# Side-chain replacements in a minibinder for a GCN5-related N-acetyltransferase

Target, the GCN5-related N-acetyltransferase of *Sandaracinus amylolyticus*: MELNEPEGTLRLRGFSLEDHDAFHAIWGDPEVIWWGHDPDREASRARLERVIASRARRGQGIGFWAIVDESIDDPGTRIVGDVVLQPAPFARGDLEIGWHLRRGCWGRGYAVRSARLLVRHAFDRLRLARVVAAIVPTNERSIAVAQRLGMRIEGRVMHGGMQHDLWALHRDD

Starting minibinder: KKLTVDEIFQEMKKILFKNKLGDEEEEELYKKYFELYKETEGLSDDDEEENYEKFVDEADSYFTSGGSS

No measurements were used here; every structure and every effect on binding was predicted.

## 1. Mutant p.Phe63Asp, p.Ser69Ile

With p.Phe63Asp and p.Ser69Ile, computed binding went down relative to the starting design, which served as the reference. In the binder's third helix, Asp63 kept a backbone hydrogen bond to target Arg47 and added salt bridges to Arg47 and Arg50, while binder Asp60 lost its own bridge to Arg50. At the binder's C-terminus, Ile69 lay against target Trp99 and Arg141, whereas serine had touched Val32. The two aspartates may have competed for one arginine, but neither replacement was tested alone.

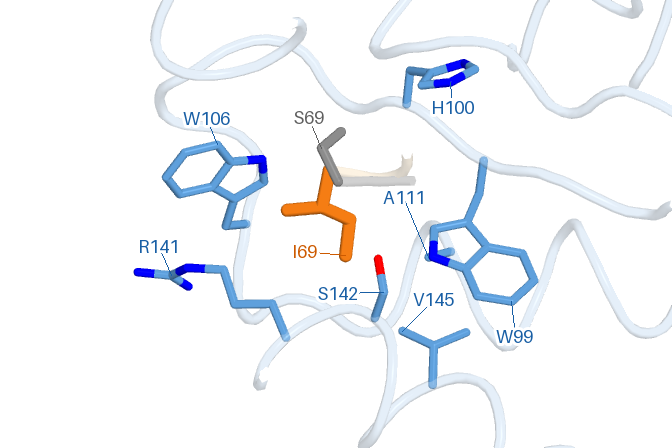
Replacement p.Ser69Ile near target Trp99 and Arg141, with the old side chain gray, the new one orange and target residues blue. Each close-up shows one of several predicted models, with close polar atoms joined by dashes; the text follows the consensus of the predictions, so the two can differ.

## 2. Mutant p.Tyr30Asp, p.Tyr62Asn

Computed binding went down when p.Tyr30Asp was combined with p.Tyr62Asn. Binder Tyr62, in the third helix, had rested against target Pro89 and His159 and hydrogen-bonded to the Gly160 backbone. Asparagine only grazed His159 and Gly160, and the binder shifted on the target. Position 30, in the second helix, made marginal contact with target Arg50 before and after. Loss of the ring at position 62 was a plausible cause, although the pairing left this unproven.

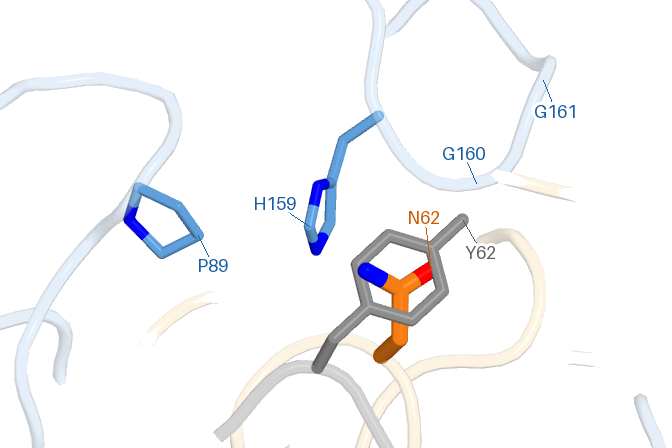
Replacement p.Tyr62Asn with target Pro89, His159, Gly160 and Gly161.

## 3. Mutant p.Ser69Gln

The replacement p.Ser69Gln left computed binding essentially unchanged, and the reference was retained. The binder's terminal serine had touched target Val32 and formed a backbone hydrogen bond with Trp99. Glutamine hydrogen-bonded to target Trp99, His100 and Ser142 and made backbone bonds to Ala134, Val136 and Asn139. This richer network brought no evident benefit, perhaps because ordering a flexible chain end offsets what its bonds provide.

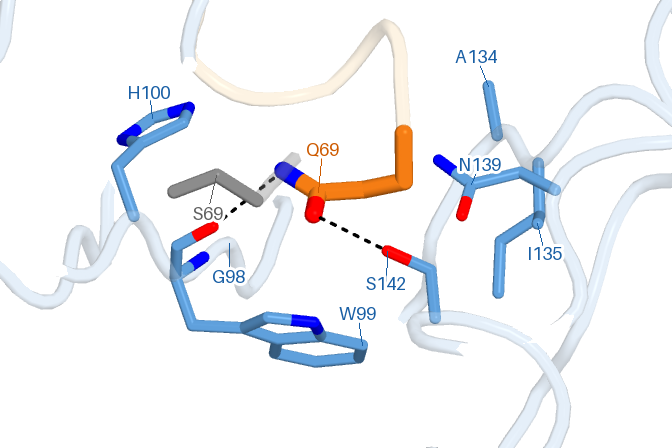
Replacement p.Ser69Gln among target Trp99, His100, Ala134, Asn139 and Ser142, with the old binder overlaid on the new pose.

## 4. Mutant p.Lys20Tyr, p.Gly66His

Together, p.Lys20Tyr and p.Gly66His sent computed binding down. Lys20, in a binder loop, had formed a salt bridge with target Glu42, which the uncharged tyrosine scarcely reached. Gly66, in the binder's third helix, had only brushed target Trp35 and His159; histidine hydrogen-bonded to Glu96 and pressed against Gly98 and His100. Either the lost charge pair or the added bulk could have been responsible.

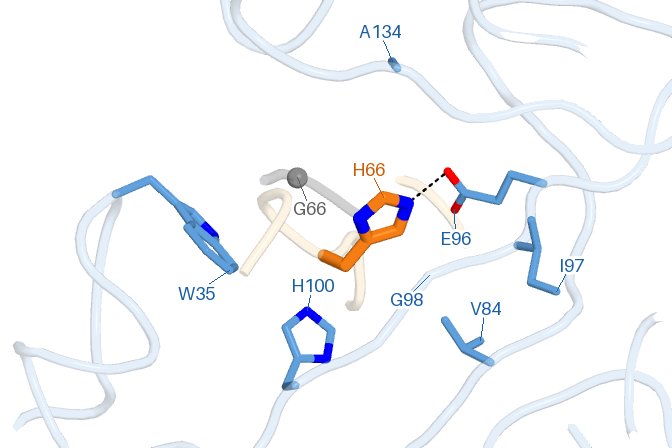
Replacement p.Gly66His with target Trp35, Glu96, Gly98 and His100.

## 5. Mutant p.Ser61Thr

For p.Ser61Thr alone, computed binding went down. Ser61, in the binder's third helix, had hydrogen-bonded to target Arg58 and the Pro87 backbone, and through its own backbone to Gln86. Threonine lost these bonds and simply leaned on Pro87, and binder Asp60 lost its salt bridge to target Arg50. Because threonine also carries a hydroxyl, the result suggested a snug site in which an extra methyl group spoiled the bonding geometry.

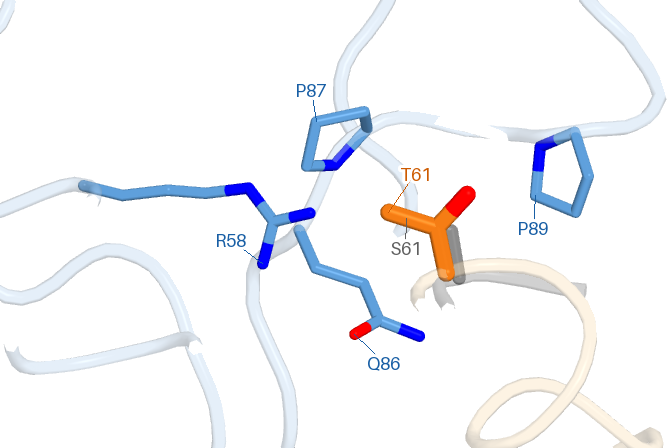
Replacement p.Ser61Thr with target Arg58, Gln86, Pro87 and Pro89.

## 6. Mutant p.Lys20Phe, p.Glu41Lys

The pair p.Lys20Phe and p.Glu41Lys drove computed binding sharply down. The mutant could not be placed reliably on the target, so its contacts could not be read. In the reference, binder Lys20 had paired with target Glu42, and Glu41, in the binder's second helix, with target Arg92. Phenylalanine removed one charge, and lysine put a positive charge where it would be expected to repel the arginine. The share of each replacement remained unknown.

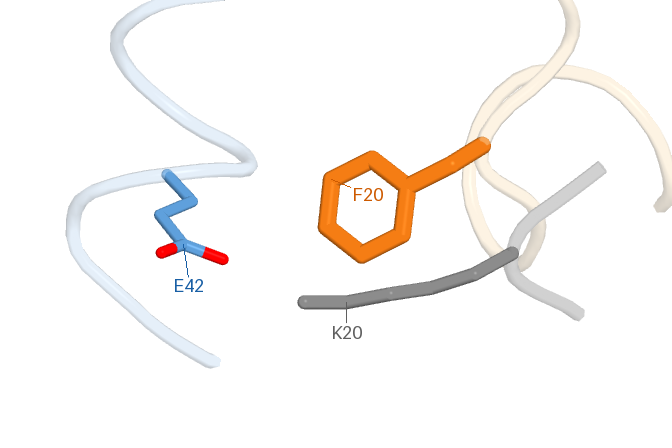
Replacement p.Lys20Phe with target Glu42.

## 7. Mutant p.Tyr62Phe

Computed binding held about level with p.Tyr62Phe, which was not adopted. Without the hydroxyl, binder residue 62 lost its hydrogen bond to the target Gly160 backbone, but the ring still lay against Pro89 and His159 and also against Gly160. Taken with the asparagine in mutant 2, this suggested that the aromatic surface mattered more than the hydrogen bond.

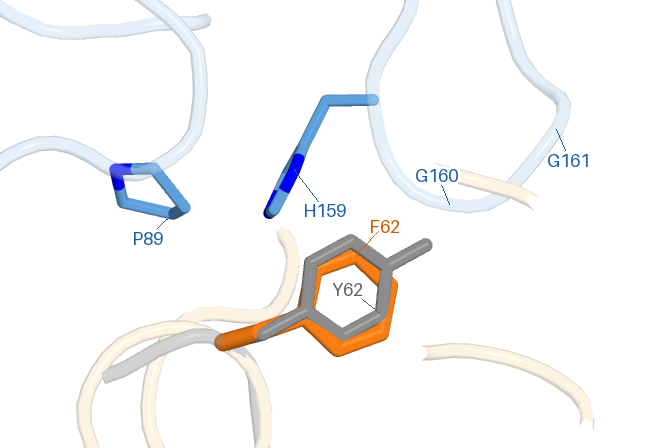
Replacement p.Tyr62Phe with target Pro89, His159 and Gly160.

## 8. Mutant p.Tyr30Asn, p.Gly66Phe

In the mutant carrying p.Tyr30Asn and p.Gly66Phe, computed binding went down. Binder residue 30 gave up its faint contact with target Arg50. Unlike the glycine it replaced, Phe66 lay firmly against target Trp35 and Gly160 and made a backbone hydrogen bond to His164, but neighboring binder Ser65 lost its bond to target His159. The ring may have disturbed this end of the helix, though an effect of removing Tyr30 could not be excluded.

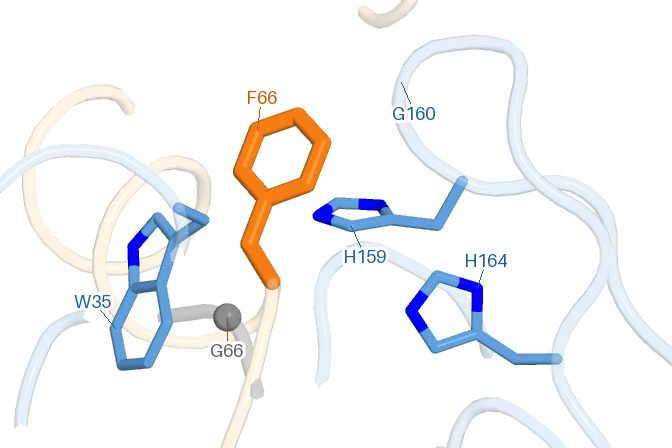
Replacement p.Gly66Phe with target Trp35, His159, Gly160 and His164.

## 9. Mutant p.Lys13Phe

Introducing p.Lys13Phe made computed binding go down. Lys13, in the binder's first helix, had been at the very edge of contact with target Trp35, and phenylalanine found no consistent partner on the target. Elsewhere, binder Lys20 gained a salt bridge to target Asp40. These small differences did not explain the decline.

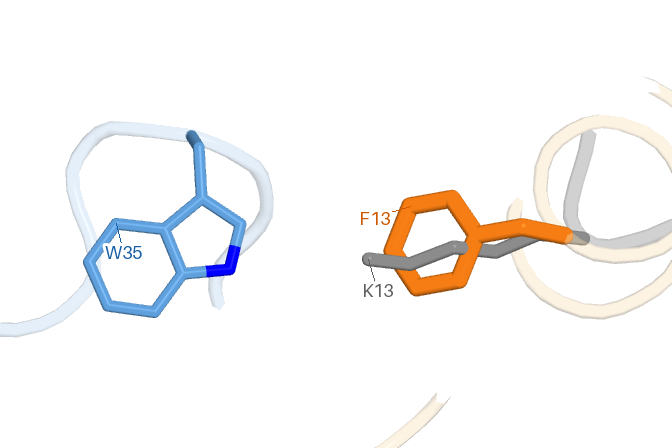
Replacement p.Lys13Phe with target Trp35.

## 10. Mutant p.Glu58Met

With p.Glu58Met, computed binding went up, and this mutant became the reference. Glu58, in the binder's third helix, had formed a salt bridge with target Arg92. Methionine instead settled against Ala88, Pro89 and Arg92 of that target loop. Binder Phe9 and Asp57 gained contacts with target Pro89 and Pro87, respectively, and binder Asp60 bonded to target Ser54. The losses included the Lys20 salt bridge to target Glu42 and the Tyr37 hydrogen bond to target Arg92. A flexible, nonpolar side chain probably suited the alanine and proline surface better than a carboxylate, especially as binder Glu41 still paired with the arginine.

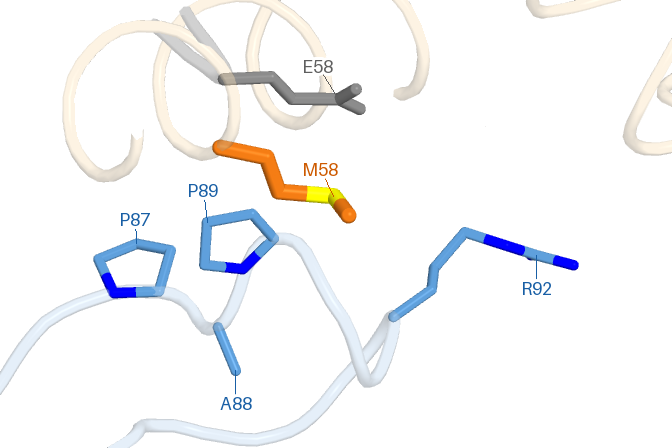
Replacement p.Glu58Met with target Pro87, Ala88, Pro89 and Arg92.

## 11. Mutant p.Gly66Leu

Against the new reference, p.Gly66Leu took computed binding down. Leucine extended the light contacts of binder Gly66 into packing with target Trp35, His159 and Gly160, and its backbone hydrogen-bonded to Trp35. Binder Ser68, however, lost its bond to the target Ala134 backbone. This single replacement showed that enlarging residue 66 could be unfavorable in itself, possibly because glycine's small size or backbone freedom helped the binder's tail fit.

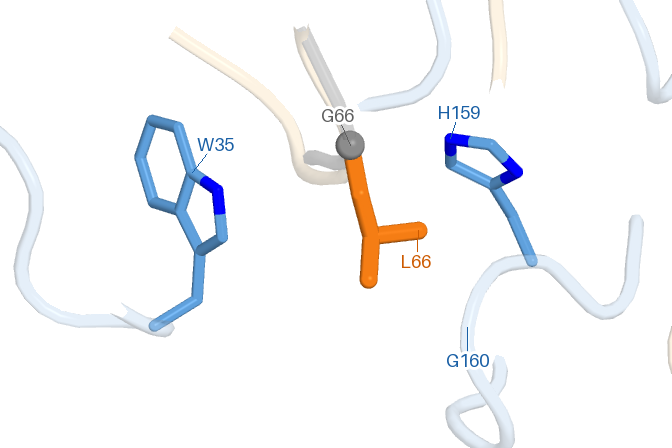
Replacement p.Gly66Leu with target Trp35, His159 and Gly160.

## 12. Mutant p.Glu41Met

Computed binding went down with p.Glu41Met. The salt bridge between binder Glu41 and target Arg92 gave way to simple packing, while binder Met58 lost contact with target Ala88 and binder Asp57 with target Pro87. The same exchange had helped at position 58, but here it removed the remaining acidic partner of Arg92. A need for that charge would also fit the result with lysine in mutant 6.

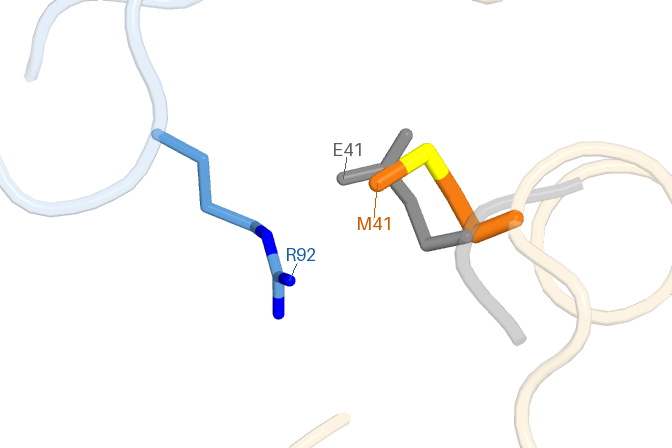
Replacement p.Glu41Met with target Arg92.

## 13. Mutant p.Phe9Leu, p.Ser61Asp

Combining p.Phe9Leu with p.Ser61Asp brought computed binding steeply down. In the binder's first helix, leucine failed to maintain the contact of Phe9 with target Pro89. Binder Asp61 formed a salt bridge with target Arg58 but lacked the serine's hydrogen bond to the Pro87 backbone and its contact with Pro89. Binder Asp57 and Met58 also lost their hold on target Pro87 and Ala88, respectively. Both replacements thus appeared to loosen the grip on the same loop, and their effects could not be separated.

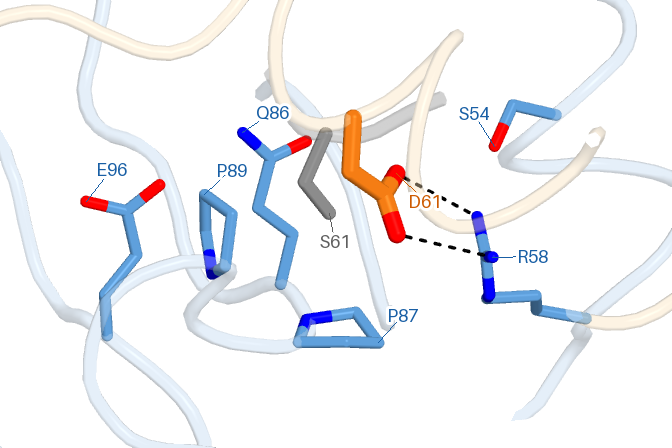
Replacement p.Ser61Asp with target Arg58, Gln86, Pro87 and Pro89.

## 14. Mutant p.Ser69Gln

On the Met58 reference, p.Ser69Gln again made no appreciable difference to computed binding and was not kept. Here binder Ser69 already hydrogen-bonded to target Ile97, Trp99, Ala134 and Ser142, largely through backbone atoms. Glutamine dropped Ile97, added bonds to His100 and Val136, and touched Ile135. As in mutant 3, rearranging polar contacts at the terminus seemed to matter little.

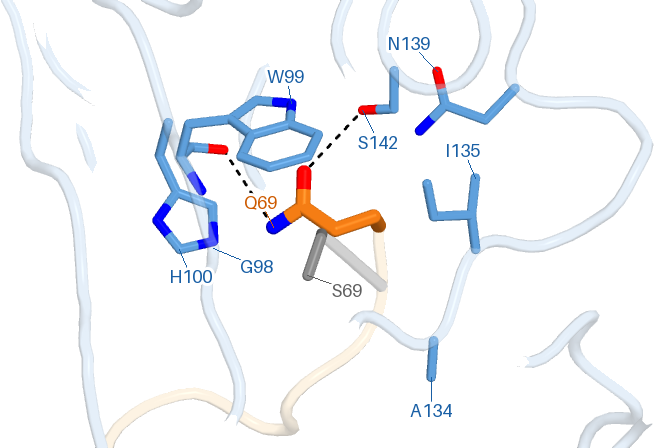
Replacement p.Ser69Gln with target Trp99, His100, Ala134, Ile135 and Ser142.

## 15. Mutant p.Gly66Ile

After p.Gly66Ile, computed binding went down by a wide margin. Where binder Gly66 had hardly met the target, isoleucine reached Trp27, Phe64, Val84, Glu96 and His100. Meanwhile, binder Ser65 lost hydrogen bonds to target Trp35 and Gln86, and binder Ser68 lost its bond to target Ala134. The branched side chain apparently gained its packing by displacing its neighbors, consistent with the decline in every mutant that enlarged this position.

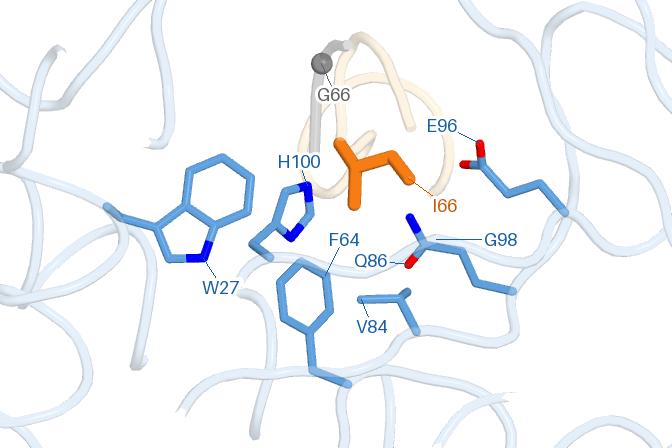
Replacement p.Gly66Ile with target Trp27, Phe64, Val84, Glu96 and His100.

## 16. Mutant p.Asp60Glu, p.Thr64Ile

The replacements p.Asp60Glu and p.Thr64Ile together moved computed binding up, and both were kept. In the binder's third helix, Asp60 had formed salt bridges with target Arg50, Arg57 and Arg58 and a hydrogen bond with Ser54; glutamate retained only the Arg57 bridge. Binder Ile64 lost the threonine's hydrogen bond to target Gln86 but preserved its backbone bond to Arg47 and its packing against Arg50, Val51 and Phe64. Isoleucine may have suited this largely nonpolar patch better, and glutamate generally favors helices more than aspartate, but neither replacement could be credited individually.

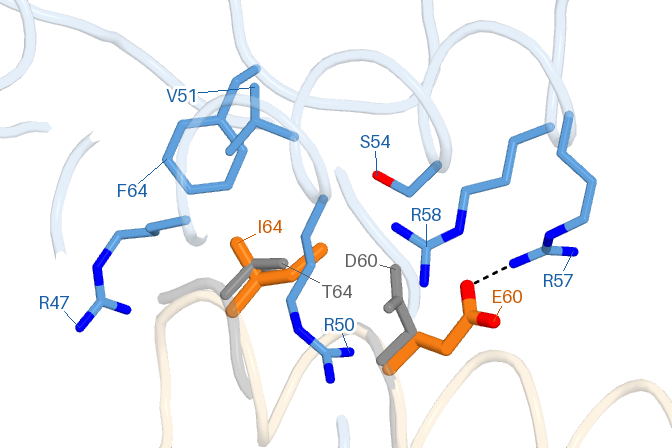
Replacements p.Thr64Ile and p.Asp60Glu with target Arg50, Val51, Ser54, Arg57, Arg58 and Phe64.

## Final design and target preferences

Mutant 16 was the best design overall, carrying p.Glu58Met, p.Asp60Glu and p.Thr64Ile. Its computed binding was far above that of the starting design, and its interface was predicted with confidence.

Final minibinder: KKLTVDEIFQEMKKILFKNKLGDEEEEELYKKYFELYKETEGLSDDDEEENYEKFVDMAESYFISGGSS

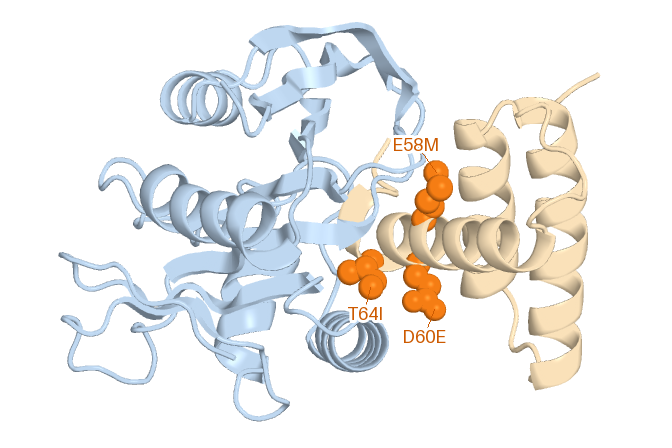
The final complex, with the target pale blue, the binder pale orange and side chains that differ from the start as orange spheres.

The binder's third helix carried most of the modelled interface. The predictions favored nonpolar cover for the target loop around Pro89, supplied by methionine at binder position 58, an aromatic ring at 62 and, from the first helix, Phe9. They also favored isoleucine at 64, against target Val51 and Phe64, when accompanied by glutamate at 60, facing target Arg57. Among polar residues, they favored an acid at binder position 41 for target Arg92 and a small serine at 61 for target Arg58 and the Pro87 backbone. Binder Asp6, Phe17, Asp57 and Ser65 also made contacts but were never varied.

The predictions argued against enlarging binder Gly66 or Ser61, removing the negative charge at 41, or placing phenylalanine at 13, and they gave glutamine no advantage at the terminus. Additional contacts were a poor guide on their own: the favored designs matched nonpolar patches on the target while preserving the key polar pairings beside them.